# Antibody Fv variants against a Streptomyces DksA C4-type domain-containing protein

The target was a DksA C4-type domain-containing protein from Streptomyces: MSESSPEERLRALHFLRRVQARHLEETDQWIATEEQRAAEHARRRPPPATPDWALERGERAKPKAIHTSLCWNEFFMQGITREQAIEALTRGGVPACPTCEPDKELGVLD

The starting Fv, numbered sequentially along each chain, was: VH: QVQLQQSGPRLVRPSQTLSLTCAISGDSVSSTDSSWSWIRQSPSRGLEWLGRTYYKSSWHNDYAVSVKSRITVNPDTSRNQFTLQLNSVTPEDTALYYCARAELLFGDVYNYYLDYWGQGTLVTVSS VL: QSALTQPASVSGSPGQSITISCTGTSSDVGDYTIVNWYQQHPDKAPKVLLYEVVFRISGVSSRFSGSKSGNTASLTISGLQAEDQADYHCSSLTDDDLLVFGGGTKLTVL

The predicted pose of the binder on its target:
């Protein structure tokens, strides 16, 4: 097998160096992205267990209905306390879900 | 614990740009769980929300109609702060200026109460 | 002219209950329960007391309660105390999800 010239080998080595520098730059960018994700994950609290009471939000995050855990959906609902559910149903003008009937379970009417 | 520290000049001449800075500790300006607002207060107008910046896939801004043509709110992620720029000020822009945070509800939806406020900066616009 | 109307002032004696109203349109207060209440003592930044009409921020006394009827949200302070003397502001949203404040109410404790 014939060997390439020293000039050809030097050009190949310089090309390889440029490729490796580009790969290192990309890897540094990926590391920075993962460090950001890890920092965000470390700040986040774990999601709570299924709450006993929930506030459903509709269009524009506006309160739509109060639910028990029976209707829980983490994408549309916020966990609330028993006291918060009672206040929302009795003073806040938020209707009770007709399916899970939180007003009956809480002992409040209307 | 979140803290907001304001800085900037207290006197601005008419037609110039009012520029204020709000430094954040205990949270990140780029947090997807928060939005960052400027509010001002005067005896004649009370509290007046001016605008906000927030990060959701990209940077977004919302501005009050009354100032929309003159206002810019910019994040600075490297210094963990955000700024208010209000162009072409008049004496009617004299007010106590606050920065404040609002926390997100359901990720992509903001709650609309301001839970942490800066200390306030009285800005006088006068010749 | 503000989208949210509050009385300029209210007064009460220690131990009494007082109510501060916040009246808007059906797009601000009526069909929506995204009305918040702030307390502001002299020379201090506002502090949120209630969010979404009825929900108290952690650490806020149960003497502070909220309600909504029609286009009016109300803040009620029971067992009035001298330290309750402050300005009170309501806030809500426009149809474009922009924040608006009421004109503010000065509470005087006699």
């Amino acid at each position: 097998m014939s060997e390439s010239s020293p000039e050809e080998r030097l050009r190949a080595l310089h090309f390889l160096r440029r490729v490796q520098a580009r790969h290192l730059e990309e890897t540094d960018q990926w590391i920075a992205t993962e460090e950001q994700r890890a920092a965000e994950h470390a700040r986040r609290r774990p999601p709570p267990a299924t709450p006993d009471w929930a506030l459903e939000r509709g269009e524009r995050a506006k309160p739509k209905a109060i639910h028990t855990s029976l209707c829980w959906n983490e994408f549309f609902m916020q966990g609330i306390t028993r006291e918060q559910a009672i206040e929302a149903l009795t003073r806040g003008g938020v209707p009770a879900c007709p399916t899970c009937e939180p007003d009956k379970e809480l002992g409040v009417l209307d | 614990q979140v803290q907001l520290q304001q800085s900037g000049p207290r006197l601005v001449r008419p037609s110039q740009t009012l520029s204020l800075t709000c430094a954040i500790s205990g949270d990140s300006v780029s947090s997807t769980d928060s939005s960052w607002s400027w509010i001002r207060q005067s005896p004649s107008r009370g509290l007046e929300w001016l605008g906000r910046t927030y990060y959701k896939s990209s940077w977004h801004n919302d501005y009050a109609v009354s100032v929309k043509s003159r206002i810019t709110v910019n994040p600075d992620t490297s210094r963990n702060q955000f700024t208010l720029q209000l162009n072409s000020v008049t004496p009617e822009d004299t007010a106590l200026y606050y920065c404040a945070r609002a926390e997100l509800l359901f990720g992509d939806v903001y709650n609309y109460y301001l839970d942490y406020w800066g200390q306030g900066t009285l800005v006088t616009v006068s010749s | 002219q503000s989208a949210l109307t509050q009385p300029a002032s209210v007064s009460g004696s220690p131990g009494q209950s007082i109510t501060i109203s916040c009246t808007g349109t059906s797009s601000d207060v009526g069909d929506y329960t995204i009305v918040n209440w702030y307390q502001q003592h002299p020379d201090k930044a506002p502090k949120v007391l209630l969010y979404e009409v009825v929900f108290r921020i952690s650490g806020v006394s149960s003497r502070f309660s909220g309600s909504k009827s029609g286009n009016t949200a109300s803040l009620t302070i029971s067992g009035l105390q001298a330290e309750d003397q402050a300005d009170y502001h309501c806030s809500s949203l426009t149809d474009d999800d922009l924040l608006v404040f009421g004109g503010g109410t000065k509470l005087t404790v006699l």

All structures and binding outcomes here were predicted by computation, and none was measured.

1. The starting design, the first reference, was changed by heavy-chain Asp27Trp/light-chain Val54Asn, and predicted binding was severely impaired. Heavy-chain Asp27 had made no steady target contact, whereas light-chain Val54 had rested against Glu87, Ala88 and Arg91 on a target helix. The variant could not be placed reliably on the target. A polar amide may have suited that snug site poorly, although the new tryptophan could also have contributed.

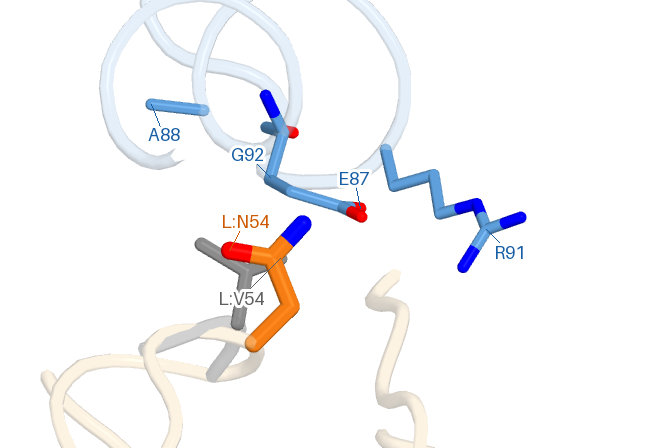
Light-chain Val54Asn is laid onto the reference pose, with the old side chain gray, the new one orange, and target Glu87, Ala88 and Arg91 blue. Here and below, any dashes link polar atoms that lie close in one sampled model; the description keeps to bonds found in a majority of the models.

2. Carrying heavy-chain Phe106Asp/light-chain Ile34Asn, the modelled complex appeared less stable than the reference. Phe106, in CDR-H3, had lain against target Arg57 and Gln78, and Ile34, in CDR-L1, against target Lys62. No dependable pose emerged. Arginine and lysine have long hydrocarbon stems that offer nonpolar surface, which the small polar replacements probably covered less well.

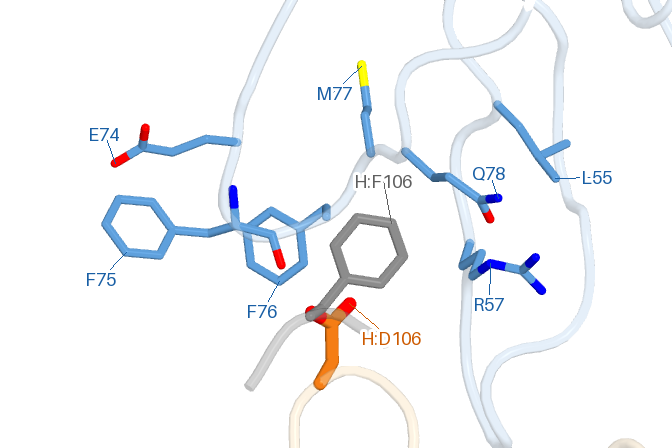
Heavy-chain Phe106Asp is shown with target Arg57, Phe76, Met77 and Gln78.

3. Modelling suggested that, upon light-chain Glu52Phe/Asp97Tyr, the binder lost affinity. Glu52, in CDR-L2, had formed a salt bridge with target Arg57, and Asp97, in CDR-L3, another with target Arg60. The variant's position was uncertain, but neutral aromatic rings cannot form either bridge, so lost charge pairing was a likely cause.

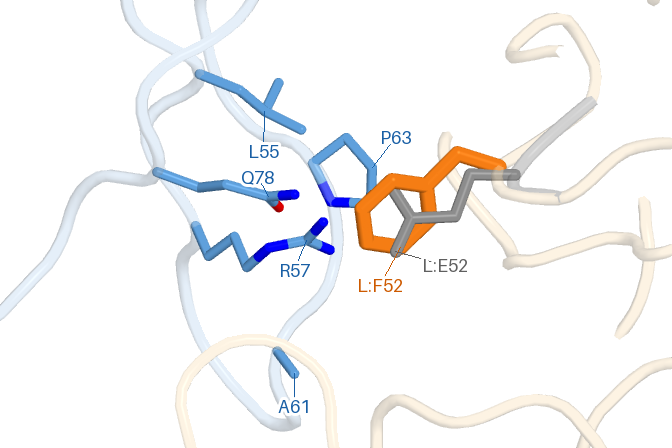
Light-chain Glu52Phe is overlaid on the reference pose near target Arg57 and Pro63.

4. Heavy-chain Ser31Gln had essentially no effect on predicted binding and was not kept. Neither side chain at this CDR-H1 position touched the target steadily. Elsewhere, heavy-chain Tyr110 and light-chain Tyr32 picked up contacts with target Arg60, while light-chain Phe55 lost touch with target Leu55, with no evident net benefit.

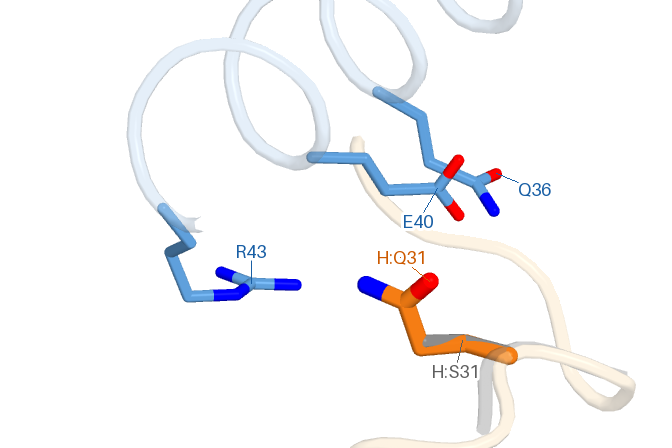
Heavy-chain Ser31Gln is shown with target Gln36, Glu40 and Arg43, the earlier binder laid onto the new pose.

5. Light-chain Tyr32Asp was predicted to be an affinity-enhancing change, and the variant became the reference. The CDR-L1 tyrosine had leaned on target Lys62, while the aspartate made no steady contact, so the contacts did not explain the gain. One possibility was longer-range attraction between the new negative charge and target Arg60 and Lys62.

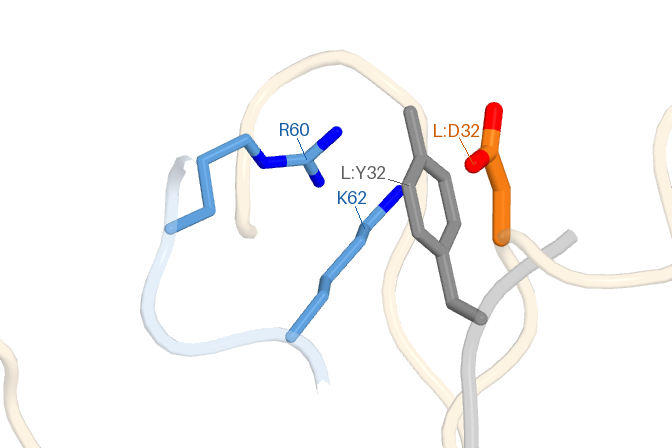
Light-chain Tyr32Asp is shown with target Arg60 and Lys62.

6. Against the new reference, the heavy-chain Phe106Tyr/light-chain Arg56Gly variant lost heavily on predicted affinity. Heavy-chain Phe106 had contacted target Arg57 and Met77, and Arg56, in CDR-L2, had formed salt bridges with target Glu83 and Glu87. The variant had no trustworthy pose. Glycine removed the positive charge and may have loosened the loop, while tyrosine's hydroxyl may have been hard to bury. The two effects could not be separated.

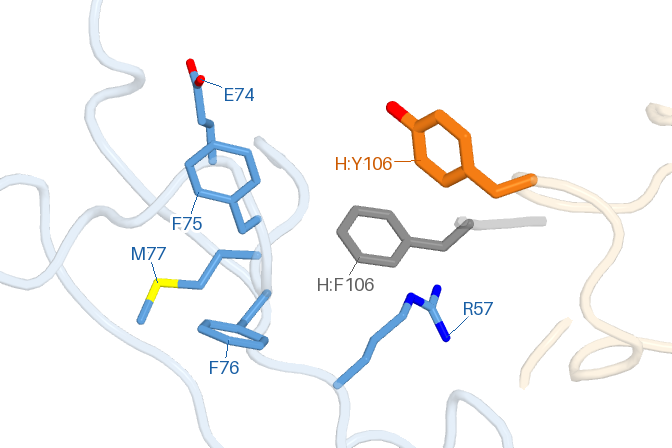
Heavy-chain Phe106Tyr is overlaid on the reference pose beside target Arg57, Phe75, Phe76 and Met77.

7. The binder was changed by light-chain Val53Ala/Val54Thr, and a large drop in predicted binding followed. In CDR-L2, Val53 had only grazed target Arg91 and Gly92, while Val54 had sat against target Glu87, Ala88 and Arg91. No reliable complex was obtained. Threonine is close to valine in shape but polar, so this result, like variant 1, suggested a nonpolar preference at position 54, though neither tested it alone.

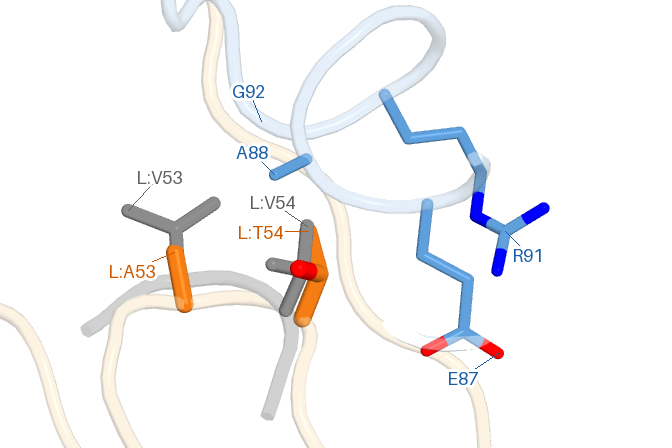
Light-chain Val53Ala/Val54Thr is shown with target Glu87, Ala88, Arg91 and Gly92.

8. With light-chain Phe55Arg, the modelled complex appeared far less stable than the reference. This CDR-L2 ring had spanned Leu55 on a target strand and Gln84 and Ala88 on a target helix. The variant could not be positioned with confidence. A flexible, charged side chain was presumably a poor match for this largely nonpolar patch.

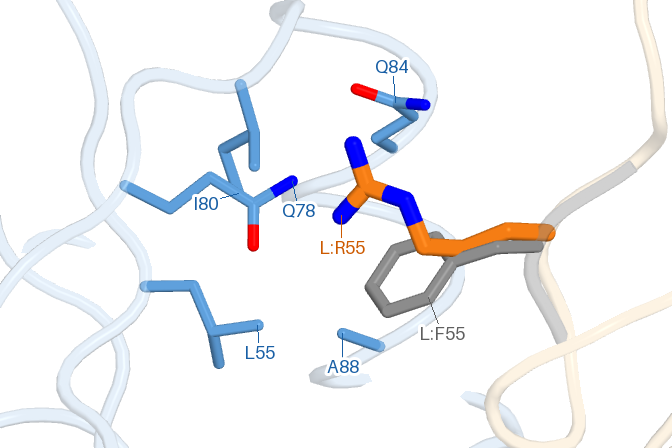
Light-chain Phe55Arg is overlaid on the reference pose near target Leu55, Gln84 and Ala88.

9. Modelling suggested that, upon heavy-chain Glu103Ala/light-chain Ile34Leu, the binder gained a great deal of affinity, and both changes entered the reference. Heavy-chain position 103, in CDR-H3, had no steady target contact before or after, and light-chain Leu34 met target Lys62 as isoleucine had. The new contacts arose elsewhere: heavy-chain Asp108 settled against target Arg60 and Ala61, and heavy-chain Asn111 hydrogen-bonded to the backbone of that alanine. Either change, or both, may have helped CDR-H3 seat more closely.

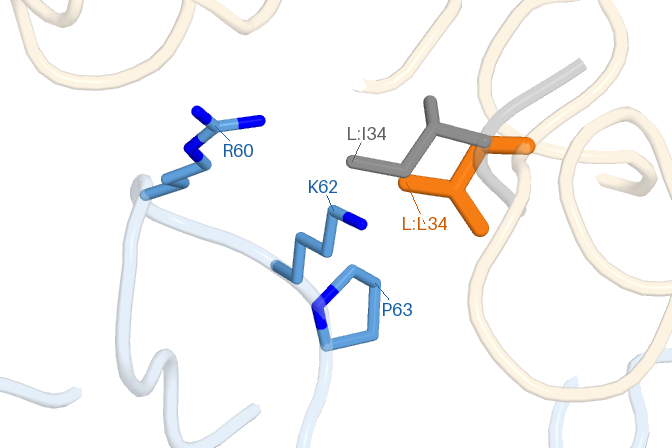
Light-chain Ile34Leu is shown with target Arg60, Lys62 and Pro63.

10. Light-chain Phe55Ser greatly weakened predicted binding. In the updated reference, the ring still covered target Leu55, Gln84 and Ala88, whereas serine gave no credible pose. Because serine is uncharged, arginine's charge was probably not the whole problem in variant 8. Both replacements gave up a broad nonpolar face.

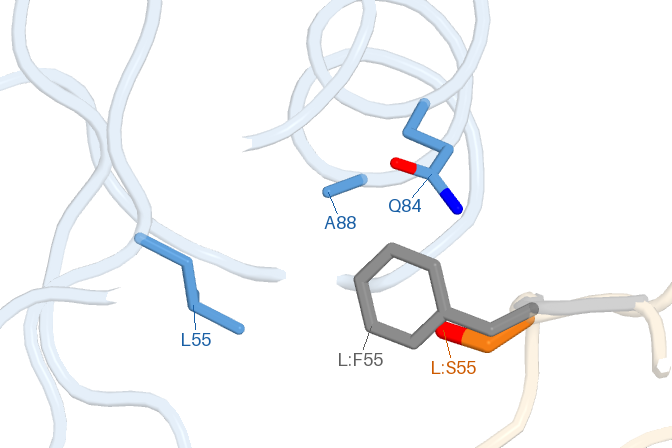
Light-chain Phe55Ser is overlaid on the reference pose beside target Leu55, Gln84 and Ala88.

11. Light-chain Phe55Trp was computed to be a strongly affinity-reducing change. Tryptophan still reached target Gln84 and Ala88 but no longer Leu55. Neighbouring light-chain Val54 also parted from target Glu87 and Ala88, and heavy-chain Phe106 from target Phe76. The larger ring seemed to disturb the surrounding fit. Together, the three replacements implied that this site needed phenylalanine's size and shape as well as its nonpolar character.

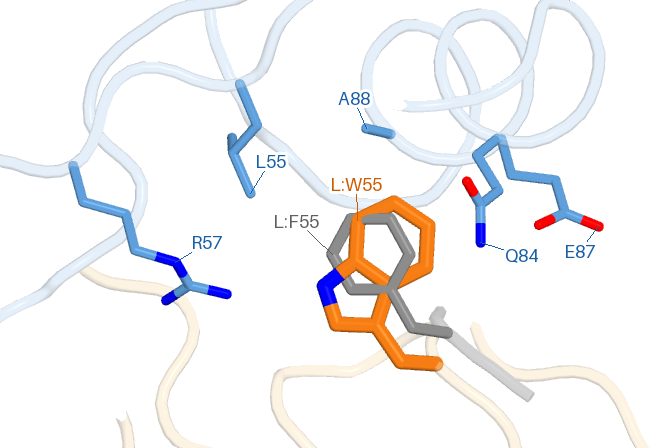
Light-chain Phe55Trp is shown with target Leu55, Gln84, Glu87 and Ala88.

12. Against the reference, the heavy-chain Leu105Trp/light-chain Asp97Trp variant lost by a wide margin on predicted affinity. Leu105, in CDR-H3, had merely brushed target Ala61, while its replacement lay against target Gln78 and hydrogen-bonded to it. Light-chain Trp97 touched target Arg60 without the former salt bridge. The binder shifted, and light-chain Asp31 and Asp95 formed salt bridges with target Lys62 and Arg60, respectively, but the CDR-H3 contacts gained in variant 9 disappeared. The new interactions apparently did not make up for those displaced.

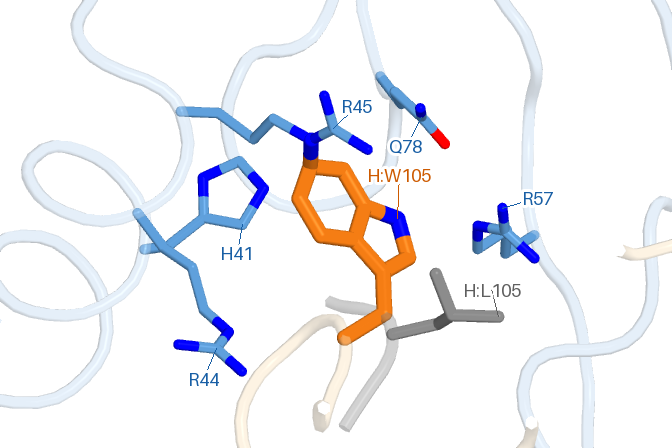
Heavy-chain Leu105Trp is shown with target Arg44, Arg57 and Gln78, the earlier binder laid onto the new pose.

13. The binder was changed by light-chain Glu52Arg/Arg56Lys, and predicted binding fell sharply. Light-chain Glu52 had paired with target Arg57 and touched Pro63, while light-chain Arg56 had paired with target Glu83. The variant's pose was unresolved. Lysine preserved the charge at position 56, so repulsion between the new arginine and target Arg57 was the likelier cause, though lysine's shorter reach may also have mattered.

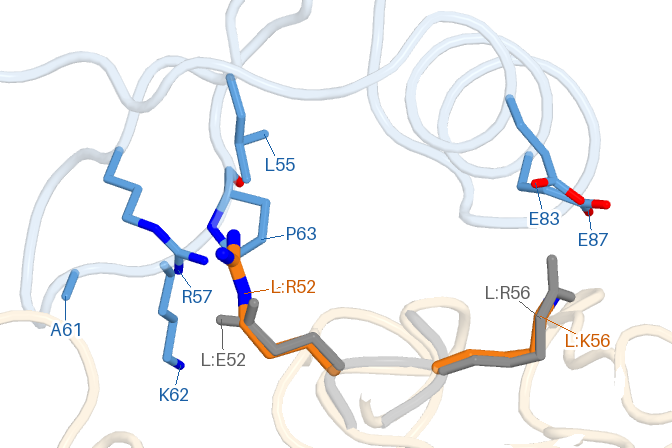
Light-chain Glu52Arg/Arg56Lys is overlaid on the reference pose with target Arg57, Pro63, Glu83 and Glu87.

14. Carrying heavy-chain Asp108Ser, the modelled complex appeared more stable than the reference, and the change was kept. The CDR-H3 aspartate had pressed against target Arg60 and Ala61 without forming a salt bridge. Serine only skimmed them, while light-chain Asp95 gained a backbone hydrogen bond to target Arg60. A small neutral side chain may have eased crowding or avoided the cost of partly burying a charge.

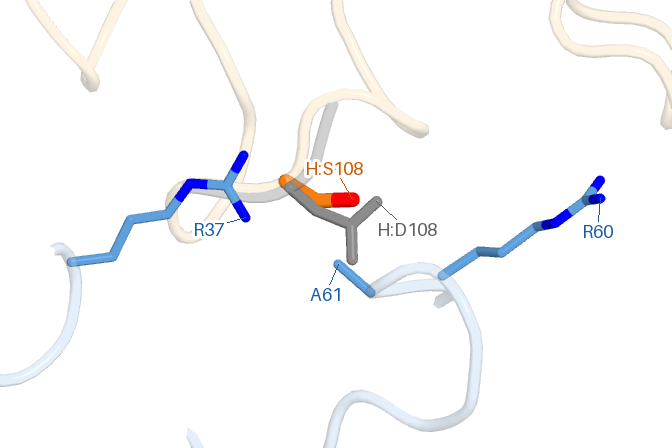
Heavy-chain Asp108Ser is shown with target Arg60 and Ala61, the earlier binder laid onto the new pose.

Variant 14 was the best overall, combining heavy-chain Glu103Ala/Asp108Ser with light-chain Tyr32Asp/Ile34Leu. Its interface was modelled with confidence, and it was predicted to bind far better than the starting design.

Its sequence was: VH: QVQLQQSGPRLVRPSQTLSLTCAISGDSVSSTDSSWSWIRQSPSRGLEWLGRTYYKSSWHNDYAVSVKSRITVNPDTSRNQFTLQLNSVTPEDTALYYCARAALLFGSVYNYYLDYWGQGTLVTVSS VL: QSALTQPASVSGSPGQSITISCTGTSSDVGDDTLVNWYQQHPDKAPKVLLYEVVFRISGVSSRFSGSKSGNTASLTISGLQAEDQADYHCSSLTDDDLLVFGGGTKLTVL

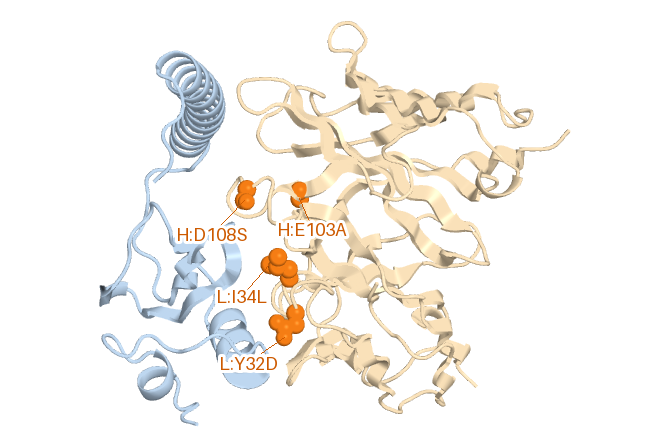
The whole final complex is shown with the target pale blue, the binder pale orange, and side chains that differ from the start as orange spheres.

For this target, the predictions favored closely fitted nonpolar side chains flanked by complementary charges. The clearest preference was for phenylalanine at light-chain position 55, over target Leu55, Gln84 and Ala88. Paired changes gave less direct support to light-chain Val54 against the target helix, light-chain Leu34 on target Lys62, and heavy-chain Phe106 against target Arg57 and Phe75 through Gln78. They likewise supported light-chain Glu52, Asp97 and Arg56, which in the final model paired with target Arg57, Arg60 and Glu87, respectively. Hydrogen bonds involving backbone atoms also tied light-chain framework residues Gly66 and Lys68 to target Arg91, and heavy-chain Asn111 to target Ala61.

Around that core, the predictions favored modest side chains: aspartate at light-chain 32, serine at heavy-chain 108, and alanine at heavy-chain 103 together with light-chain Leu34. They disfavored variants that made the nonpolar contacts polar, removed or reversed the salt-bridging charges, or introduced bulky tryptophans into the interface.